The target is a bacterial HTH arsR-type domain-containing protein.

Target sequence: MATDPFAVVAEPQRRRILEQLRGGHATVGELVDRLALPQPTVSKHLKVLRDSGFVTCEVAAQKRVYRLAPGPFEQLDSWLLPYLRLWNHHLDALGHHLARKDATS

Starting minibinder sequence: SRAERRRRAKAAFARVERFEAEGATLEEAEALQAEMEELLAEAVKEDTEDEELDEYNYYYERLENLVKRLRRAEKGGGKPPNN

Structure prediction before any mutation:
Amino acid sequence: MATDPFAVVAEPQRRRILEQLRGGHATVGELVDRLALPQPTVSKHLKVLRDSGFVTCEVAAQKRVYRLAPGPFEQLDSWLLPYLRLWNHHLDALGHHLARKDATS
Amino acid sequence: SRAERRRRAKAAFARVERFEAEGATLEEAEALQAEMEELLAEAVKEDTEDEELDEYNYYYERLENLVKRLRRAEKGGGKPPNN
């Protein structure tokens, strides 16, 4: 089931979780400690984040660790970038330069 | 059954809380750790929802920390008497 990434990040506590994961993976216990939120609250948000593709969970050495996944961020970026280009010619110019360098003749 | 596994897990979680609050021997904590490892393995095989697995991992990490503290106490001061 596809979940709207804008609706997902509208929740401030979910944004706080995502911010913690920018530095790498974390267990639920680490997130609970860092955010000072109850474990059931963190787990509820992680379910939404996992179901929407913002995070993945893997088991390593009998620990479940969560990490960011790129898909929904790419969707948000794709939606946002054309608007930023309206007001920022440097972003548009940089994008054209990078595309030309990758497409060698 | 899923219901029976969940009941055993909740009982194990309560035991972790009691061990933290009232103390435990290293042997008791290690036995509970082995039990919780079995319960987690069963839960993973049964495709248990992530929210429930997060609860297992939360309590498992707490117990792991307790076991580490008890091992350090035993090494530094010798094995305490049973009871």
């Amino acid at each position: 089931m596809a979940t709207d990434p804008f609706a997902v990040v509208a929740e401030p506590q979910r944004r706080r979780i995502l911010e913690q994961l920018r530095g790498g993976h974390a267990t639920v216990g680490e997130l609970v400690d860092r955010l000072a939120l109850p474990q059931p609250t963190v787990s509820k948000h992680l379910k939404v984040l996992r179901d929407s593709g913002f995070v993945t969970c893997e088991v390593a050495a009998q620990k479940r660790v969560y990490r960011l996944a790129p898909g929904p961020f790419e969707q948000l970026d794709s939606w946002l970038l054309p608007y930023l280009r309206l007001w920022n010619h440097h972003l548009d110019a940089l994008g054209h330069h990078l595309a030309r360098k990758d497409a060698t003749s | 059954s899923r219901a029976e596994r969940r009941r055993r897990a909740k009982a194990a979680f309560a035991r972790v809380e009691r061990f933290e609050a009232e103390g435990a021997t290293l042997e008791e904590a290690e036995a509970l750790q082995a039990e919780m490892e079995e319960l987690l393995a069963e839960a993973v095989k049964e495709d248990t929802e992530d929210e429930e697995l997060d609860e297992y991992n939360y309590y498992y990490e707490r117990l792991e920390n307790l076991v580490k503290r008890l091992r350090r106490a035993e090494k530094g001061g010798g094995k305490p008497p049973n009871n």

All structures and binding outcomes here are computed, not measured.

## Positions 51 and 55

Would E51->K with E55->A hurt how this binder sticks to the target? Yes, it is predicted to hurt badly.

Both positions lie in the binder's helix 3, where E51 rests against target S43 and K44, and E55 grazes target Q39. The variant has no reliable modelled placement. Putting a lysine beside target K44 may cause repulsion, but the paired mutations leave the cause open. The starting design remains the incumbent, our best so far.

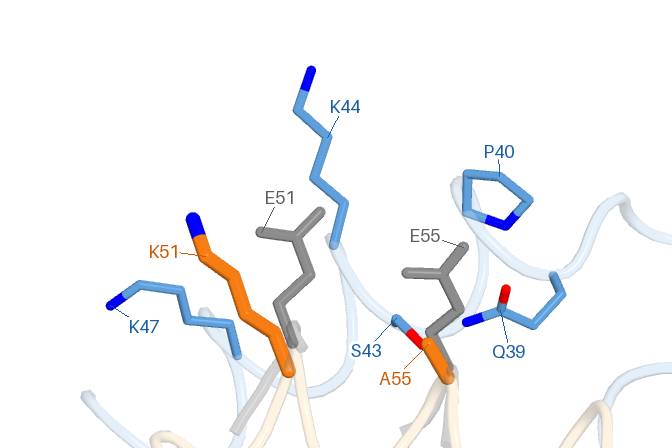
E51->K and E55->A near target Q39, S43 and K44, with old side chains gray, new ones orange and target residues blue. Each close-up shows one of several predicted models, with close polar atoms joined by dashes; the discussion ignores those that don't recur across predictions.

## Positions 58 and 64

Should we worry that Y58->N and E64->N might wreck binding? Yes, binding is predicted to worsen sharply.

In the incumbent's helix 3, Y58 lies against target G29, V32 and Q39, while E64 forms a salt bridge with target K63. Asparagine supplies neither a broad ring nor a charge, which may be why no convincing complex emerges. We keep neither mutation.

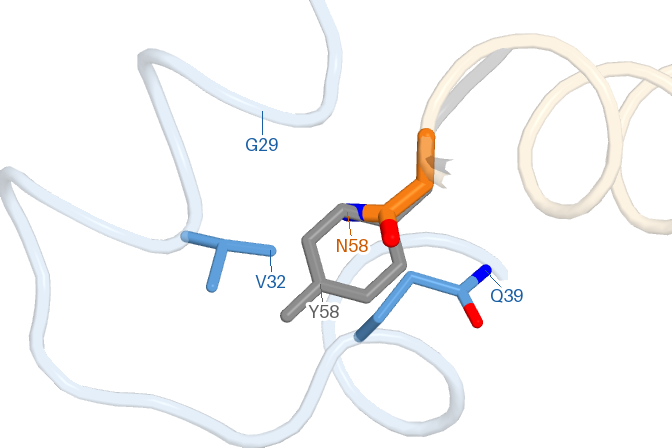
Y58->N, overlaid on the incumbent's pose, with target G29, V32 and Q39.

## Positions 37, 49, 53 and 61

Do E37->M, E49->D, L53->A and E61->R leave binding better or worse than the incumbent's? Far worse, by prediction.

Binder E37, in helix 2, meets target Q62, while loop residue E49 has no steady partner. Binder L53 leans on target R64, and E61 hydrogen-bonds to target T27. Arginine at 61 might look attractive with target E30 nearby, but the variant cannot be placed confidently, and we discard it without knowing which mutation is responsible.

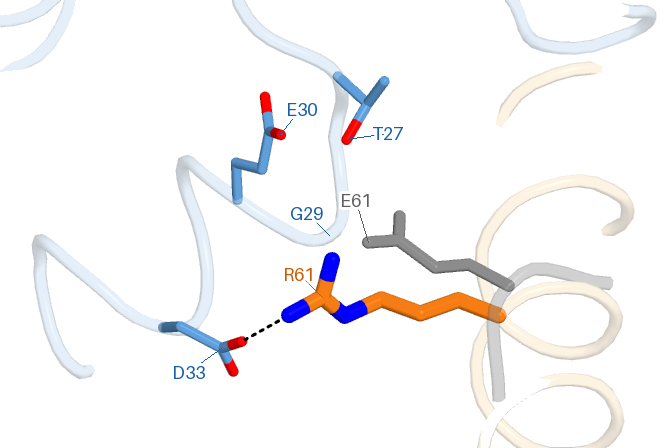
E61->R beside target T27, G29, E30 and D33.

## Positions 53 and 60

Could you tell me whether L53->F with Y60->F improves affinity? No, predicted affinity drops.

The binder's L53 sits against target R64, and its Y60 only brushes target Q62. One mutation adds bulk and the other removes a hydroxyl. A poorer fit against target R64 is plausible, though there is no dependable structure to show it. The incumbent stays.

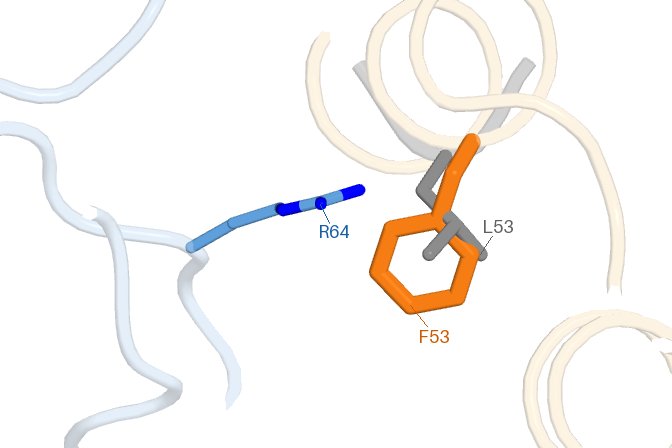
L53->F beside target R64.

## Positions 55 and 58

Would E55->H and Y58->S weaken the binder's hold? Yes, a large loss is predicted.

Binder E55 hardly reaches target Q39, whereas Y58 covers target G29, V32 and Q39. Serine is too small to span that patch, so the missing ring is the likelier cause, although the variant's position on the target is uncertain. Both mutations are dropped.

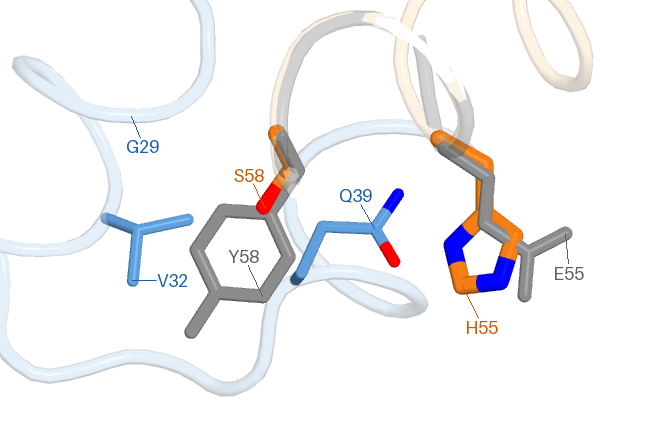
Y58->S and E55->H, overlaid on the incumbent's pose, with target G29, V32 and Q39.

## Positions 37, 50, 54 and 57

Is there reason to fear E37->F, D50->Q, D54->T and N57->D together? Yes, computed binding is much worse.

In the incumbent, E37 touches target Q62, and D50 forms salt bridges with target R50 and R64. Binder D54 also pairs with that R64 and hydrogen-bonds to target S43 and Y66. Both aspartates disappear, and a new one at 57, where asparagine rests on target R64, apparently cannot compensate. No clear binding arrangement results, so the incumbent stands.

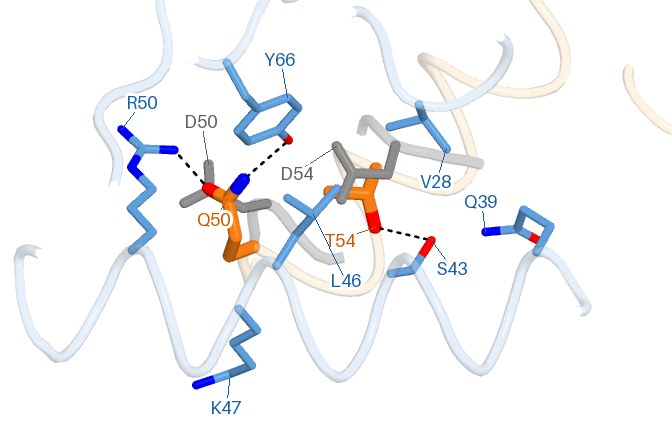
D54->T and D50->Q among target V28, S43, R50 and Y66.

## Positions 40 and 55

Better or worse: where do L40->S and E55->A leave us? Better, the prediction says.

Before and after, binder position 40 in helix 2 only skims target Q62, and position 55 skims target Q39. Elsewhere, binder N57 gains a hydrogen bond to the backbone of target Q62, so the benefit may be indirect. Since E55->A is tolerated here, suspicion for the first variant falls more on E51->K. Both new mutations enter the incumbent.

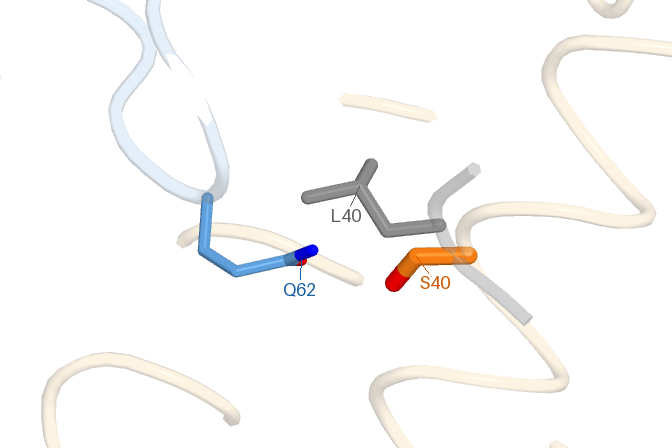
L40->S beside target Q62.

## Positions 40 and 54

Might S40->D with D54->M raise affinity? No, it is expected to fall steeply.

Binder S40 scarcely meets target Q62, but D54 nestles among target V28, S43 and Y66. Methionine can reproduce neither its hydrogen bonds nor its salt bridge to target R64, which probably explains the lack of a credible complex. We keep the incumbent.

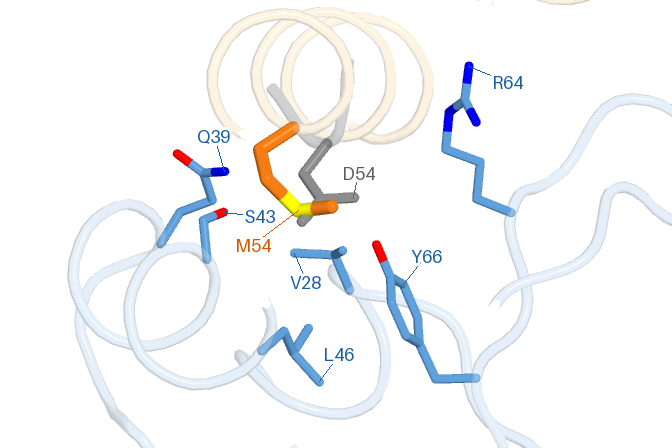
D54->M among target V28, S43, R64 and Y66.

## Positions 37, 54, 55 and 61

Would E37->N, D54->S, A55->N and E61->S harm binding? Yes, the predicted harm is severe.

The incumbent's E37 and A55 make only glancing contact. Its D54 and E61 do more, bonding to target S43, Y66 and R64 and to target T27, respectively. Serine can form hydrogen bonds, but may lack the reach and charge these sites need. The variant finds no trustworthy placement and is set aside.

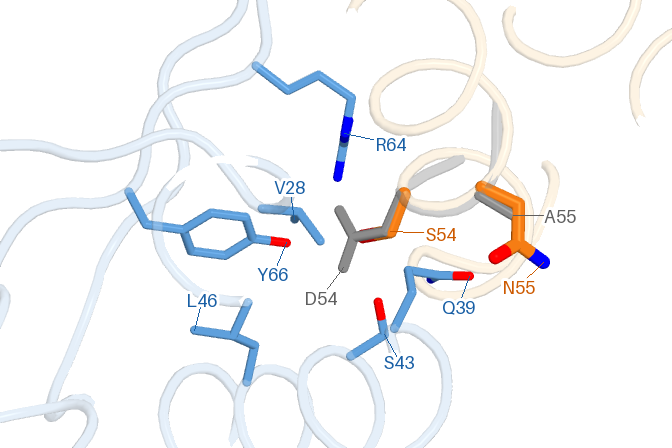
D54->S and A55->N, overlaid on the incumbent's pose, with target Q39, S43, R64 and Y66.

## Positions 13, 40, 55 and 57

Should F13->L, S40->L, A55->R and N57->S make us nervous? No, they are predicted to enhance binding.

With serine at binder position 57, the hydrogen bond moves from the backbone of target Q62 to that of R64. The restored L40 settles against target Q62, R55 just grazes target Q39, and position 13 in helix 1 still has no steady target contact.

Elsewhere, binder D54 gains a salt bridge to target R50, Y60 meets target K63, and E61 bonds to the backbone of target G29, although E51 loses its packing against target S43. The shorter serine may let helix 3 seat more snugly, but no mutation can take sole credit. All four are carried forward.

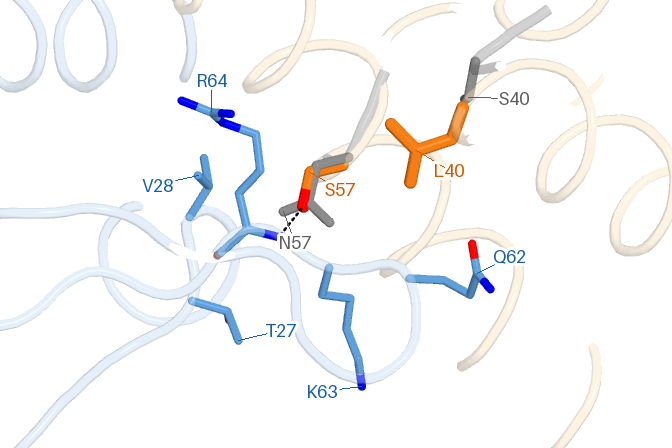
N57->S and S40->L near target Q62, K63 and R64.

## Positions 50, 53, 55 and 64

Is binding better or worse after D50->P, L53->I, R55->M and E64->R? Much worse, as modelled.

The binder gives up the salt bridges from D50 to target R50 and R64, and from E64 to target K63. Arginine at 64 could also repel that lysine. With the side chains facing target R64 and Q39 altered too, and no reliable structure, we cannot separate the effects. The incumbent is unchanged.

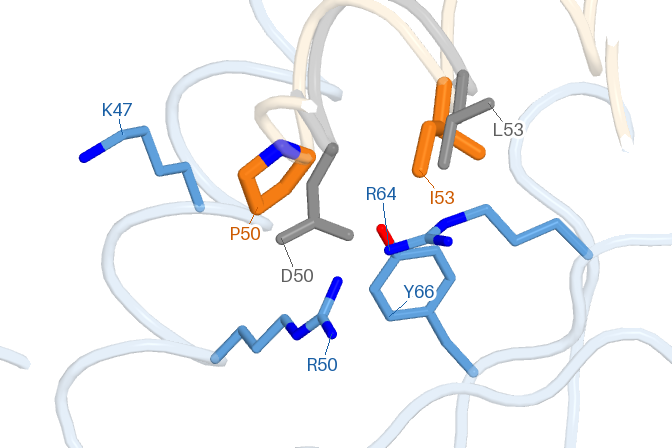
D50->P and L53->I near target R50, R64 and Y66.

## Positions 53 and 55

Can you say whether L53->D with R55->F improves affinity? No, computed affinity drops a long way.

Binder F55 lies against target Q39, P40 and S43, more contact than arginine makes there. D53 still touches target R64, while binder D50 stops packing against it. These contacts do not readily explain the loss; perhaps leucine's nonpolar surface suits the arginine's stem better than another charge does. Neither mutation is kept.

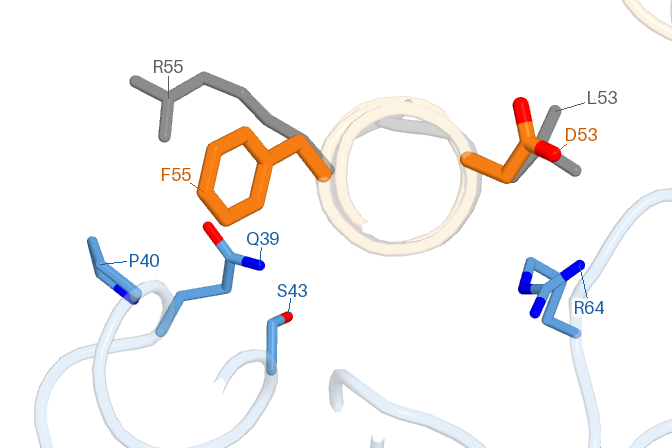
R55->F and L53->D with target Q39, P40, S43 and R64.

## Positions 36 and 50

Would M36->L and D50->P hurt the binder's grip? No, the prediction shows no real effect.

Binder position 36, in helix 2, has no steady target contact either way. Proline at 50 still rests on target R50 but forfeits the salt bridges to target R50 and R64. Those bridges therefore seem dispensable, at least alongside M36->L, and proline is often tolerated near the start of a helix. With no gain, the incumbent stays.

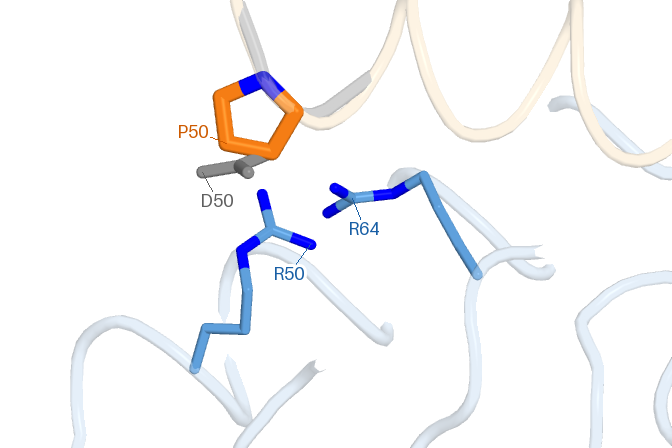
D50->P beside target R50 and R64.

## Positions 53, 58, 60 and 64

Ought we to worry about L53->F, Y58->E, Y60->N and E64->Y? Yes, predicted binding deteriorates greatly.

The binder loses the Y58 ring from target G29, V32 and Q39, the Y60 ring from target Q62 and K63, and the E64 charge that pairs with that lysine. It also adds bulk beside target R64. Any of these could contribute, and the bound arrangement is unresolved. We take none forward.

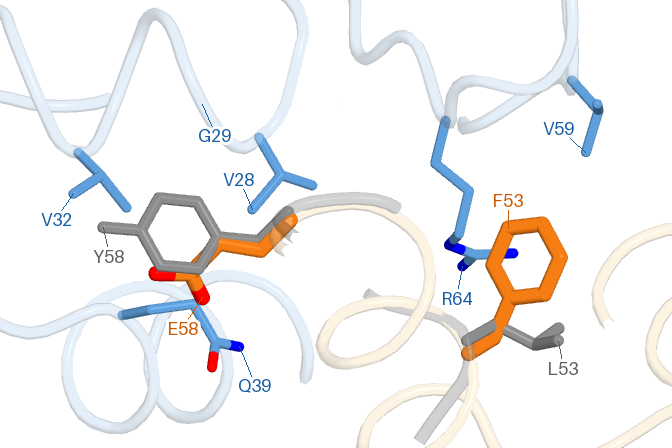
Y58->E and L53->F, overlaid on the incumbent's pose, with target G29, V32, Q39, V59 and R64.

## Positions 54 and 64

Do D54->H and E64->W bind better or worse than the incumbent? Far worse, according to the prediction.

The incumbent's D54 bridges target R50 and R64 while hydrogen-bonding to target S43 and Y66, and its E64 pairs with target K63. Bulky rings with no negative charge are probably poor substitutes at these basic sites. No convincing complex is found, and the incumbent holds.

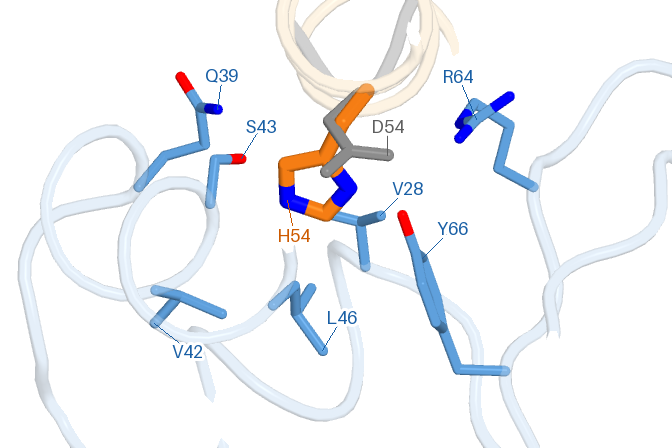
D54->H, overlaid on the incumbent's pose, with target V28, S43, R64 and Y66.

## Positions 50 and 53

Would you expect D50->N with L53->F to improve affinity? No, modelled affinity falls sharply.

Binder N50 hydrogen-bonds to target R64 in place of the aspartate's salt bridges. F53 and binder V44 now press on target V59, but binder D54 loses its bridge to target R50, and S57 its packing against target R64. Because losing the charge at 50 is tolerated with proline, phenylalanine at 53 is the stronger suspect, though it is never tested alone. We discard both.

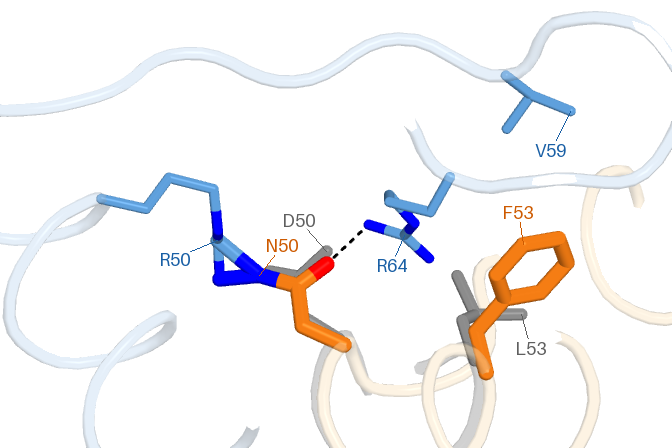
D50->N and L53->F with target R50, V59 and R64.

## Positions 40 and 44

Would L40->S and V44->I hurt how the binder sticks? No, they are actually predicted to help.

Both lie in helix 2. Serine at 40 touches target Q62 more lightly than leucine, and isoleucine at 44, like valine, only brushes target V59. Binder D54 even loses its salt bridge to target R50. The contacts do not explain the gain, but this variant becomes the incumbent.

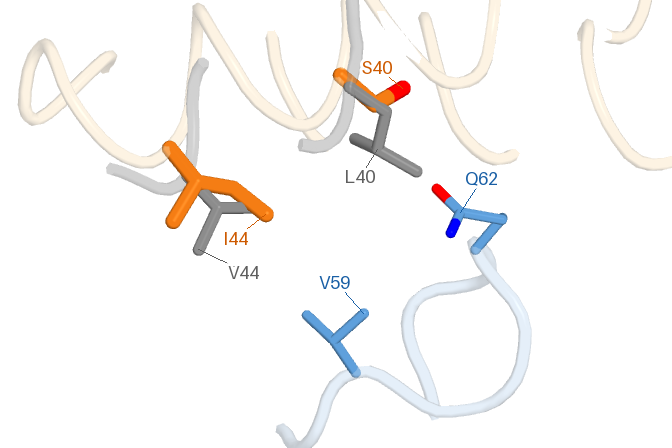
L40->S and V44->I near target V59 and Q62.

## Positions 51 and 64

Should we be concerned about E51->D with E64->Q? Yes, binding is predicted to worsen.

In this incumbent, E51 again rests on target S43, whereas the shorter aspartate only skims target Q39, S43 and R50. Glutamine at 64 trades the salt bridge with target K63 for a hydrogen bond. Lost reach, lost charge or both seem to outweigh the return of binder D54's bridge to target R50. Neither mutation is retained.

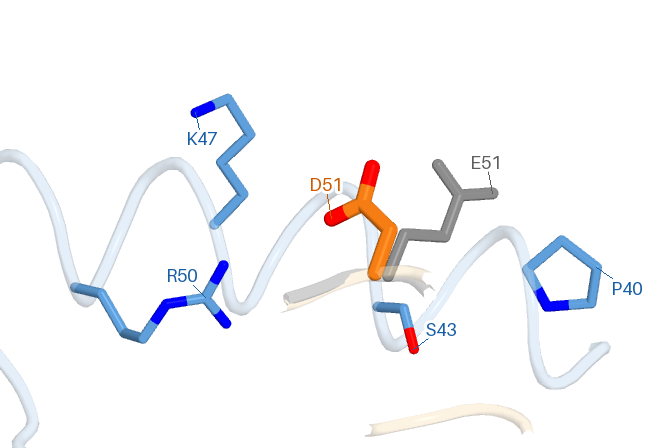
E51->D near target P40, S43, K47 and R50.

## What does this target want?

The best design overall carries F13->L, L40->S, V44->I, E55->R and N57->S relative to the start. It is predicted to bind far better, and its interface is modelled with confidence.

Final sequence: SRAERRRRAKAALARVERFEAEGATLEEAEALQAEMEELSAEAIKEDTEDEELDRYSYYYERLENLVKRLRRAEKGGGKPPNN

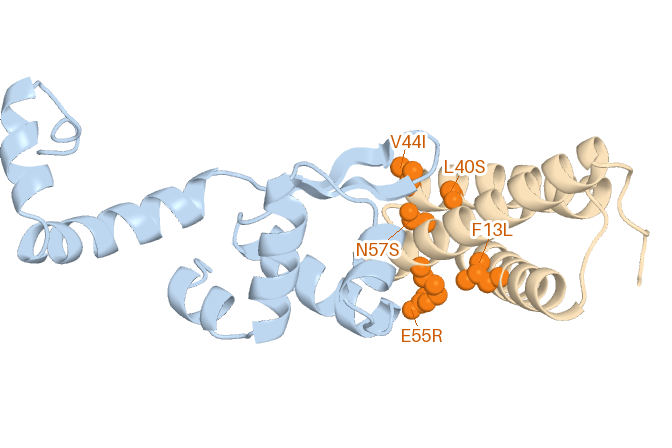
The final complex, with the target pale blue, the binder pale orange and side chains that differ from the start as orange spheres.

The predictions favor an interface carried by the binder's helix 3. They favor aspartate at 54, bonding to target S43, Y66 and R64, and tyrosine at 58, covering target G29, V32 and Q39. Leucine at 53 suits target R64, and the best design reaches that residue's backbone with a small serine at 57. Glutamates at 51, 61 and 64 serve target S43, T27 and K63, respectively, while binder E37 and Y60 rest against target Q62.

They disfavor variants that replace binder L53, D54 or Y58, or remove the negative charge at 64, although mutations always come in groups, so each preference is an inference. The charge at binder position 50 looks more negotiable. Predicted gains come from combinations that preserve the central contacts and adjust their surroundings, with both serine and leucine at 40 appearing in improvements. Extra aromatic contact at 53 or 55 is no assurance of better predicted binding.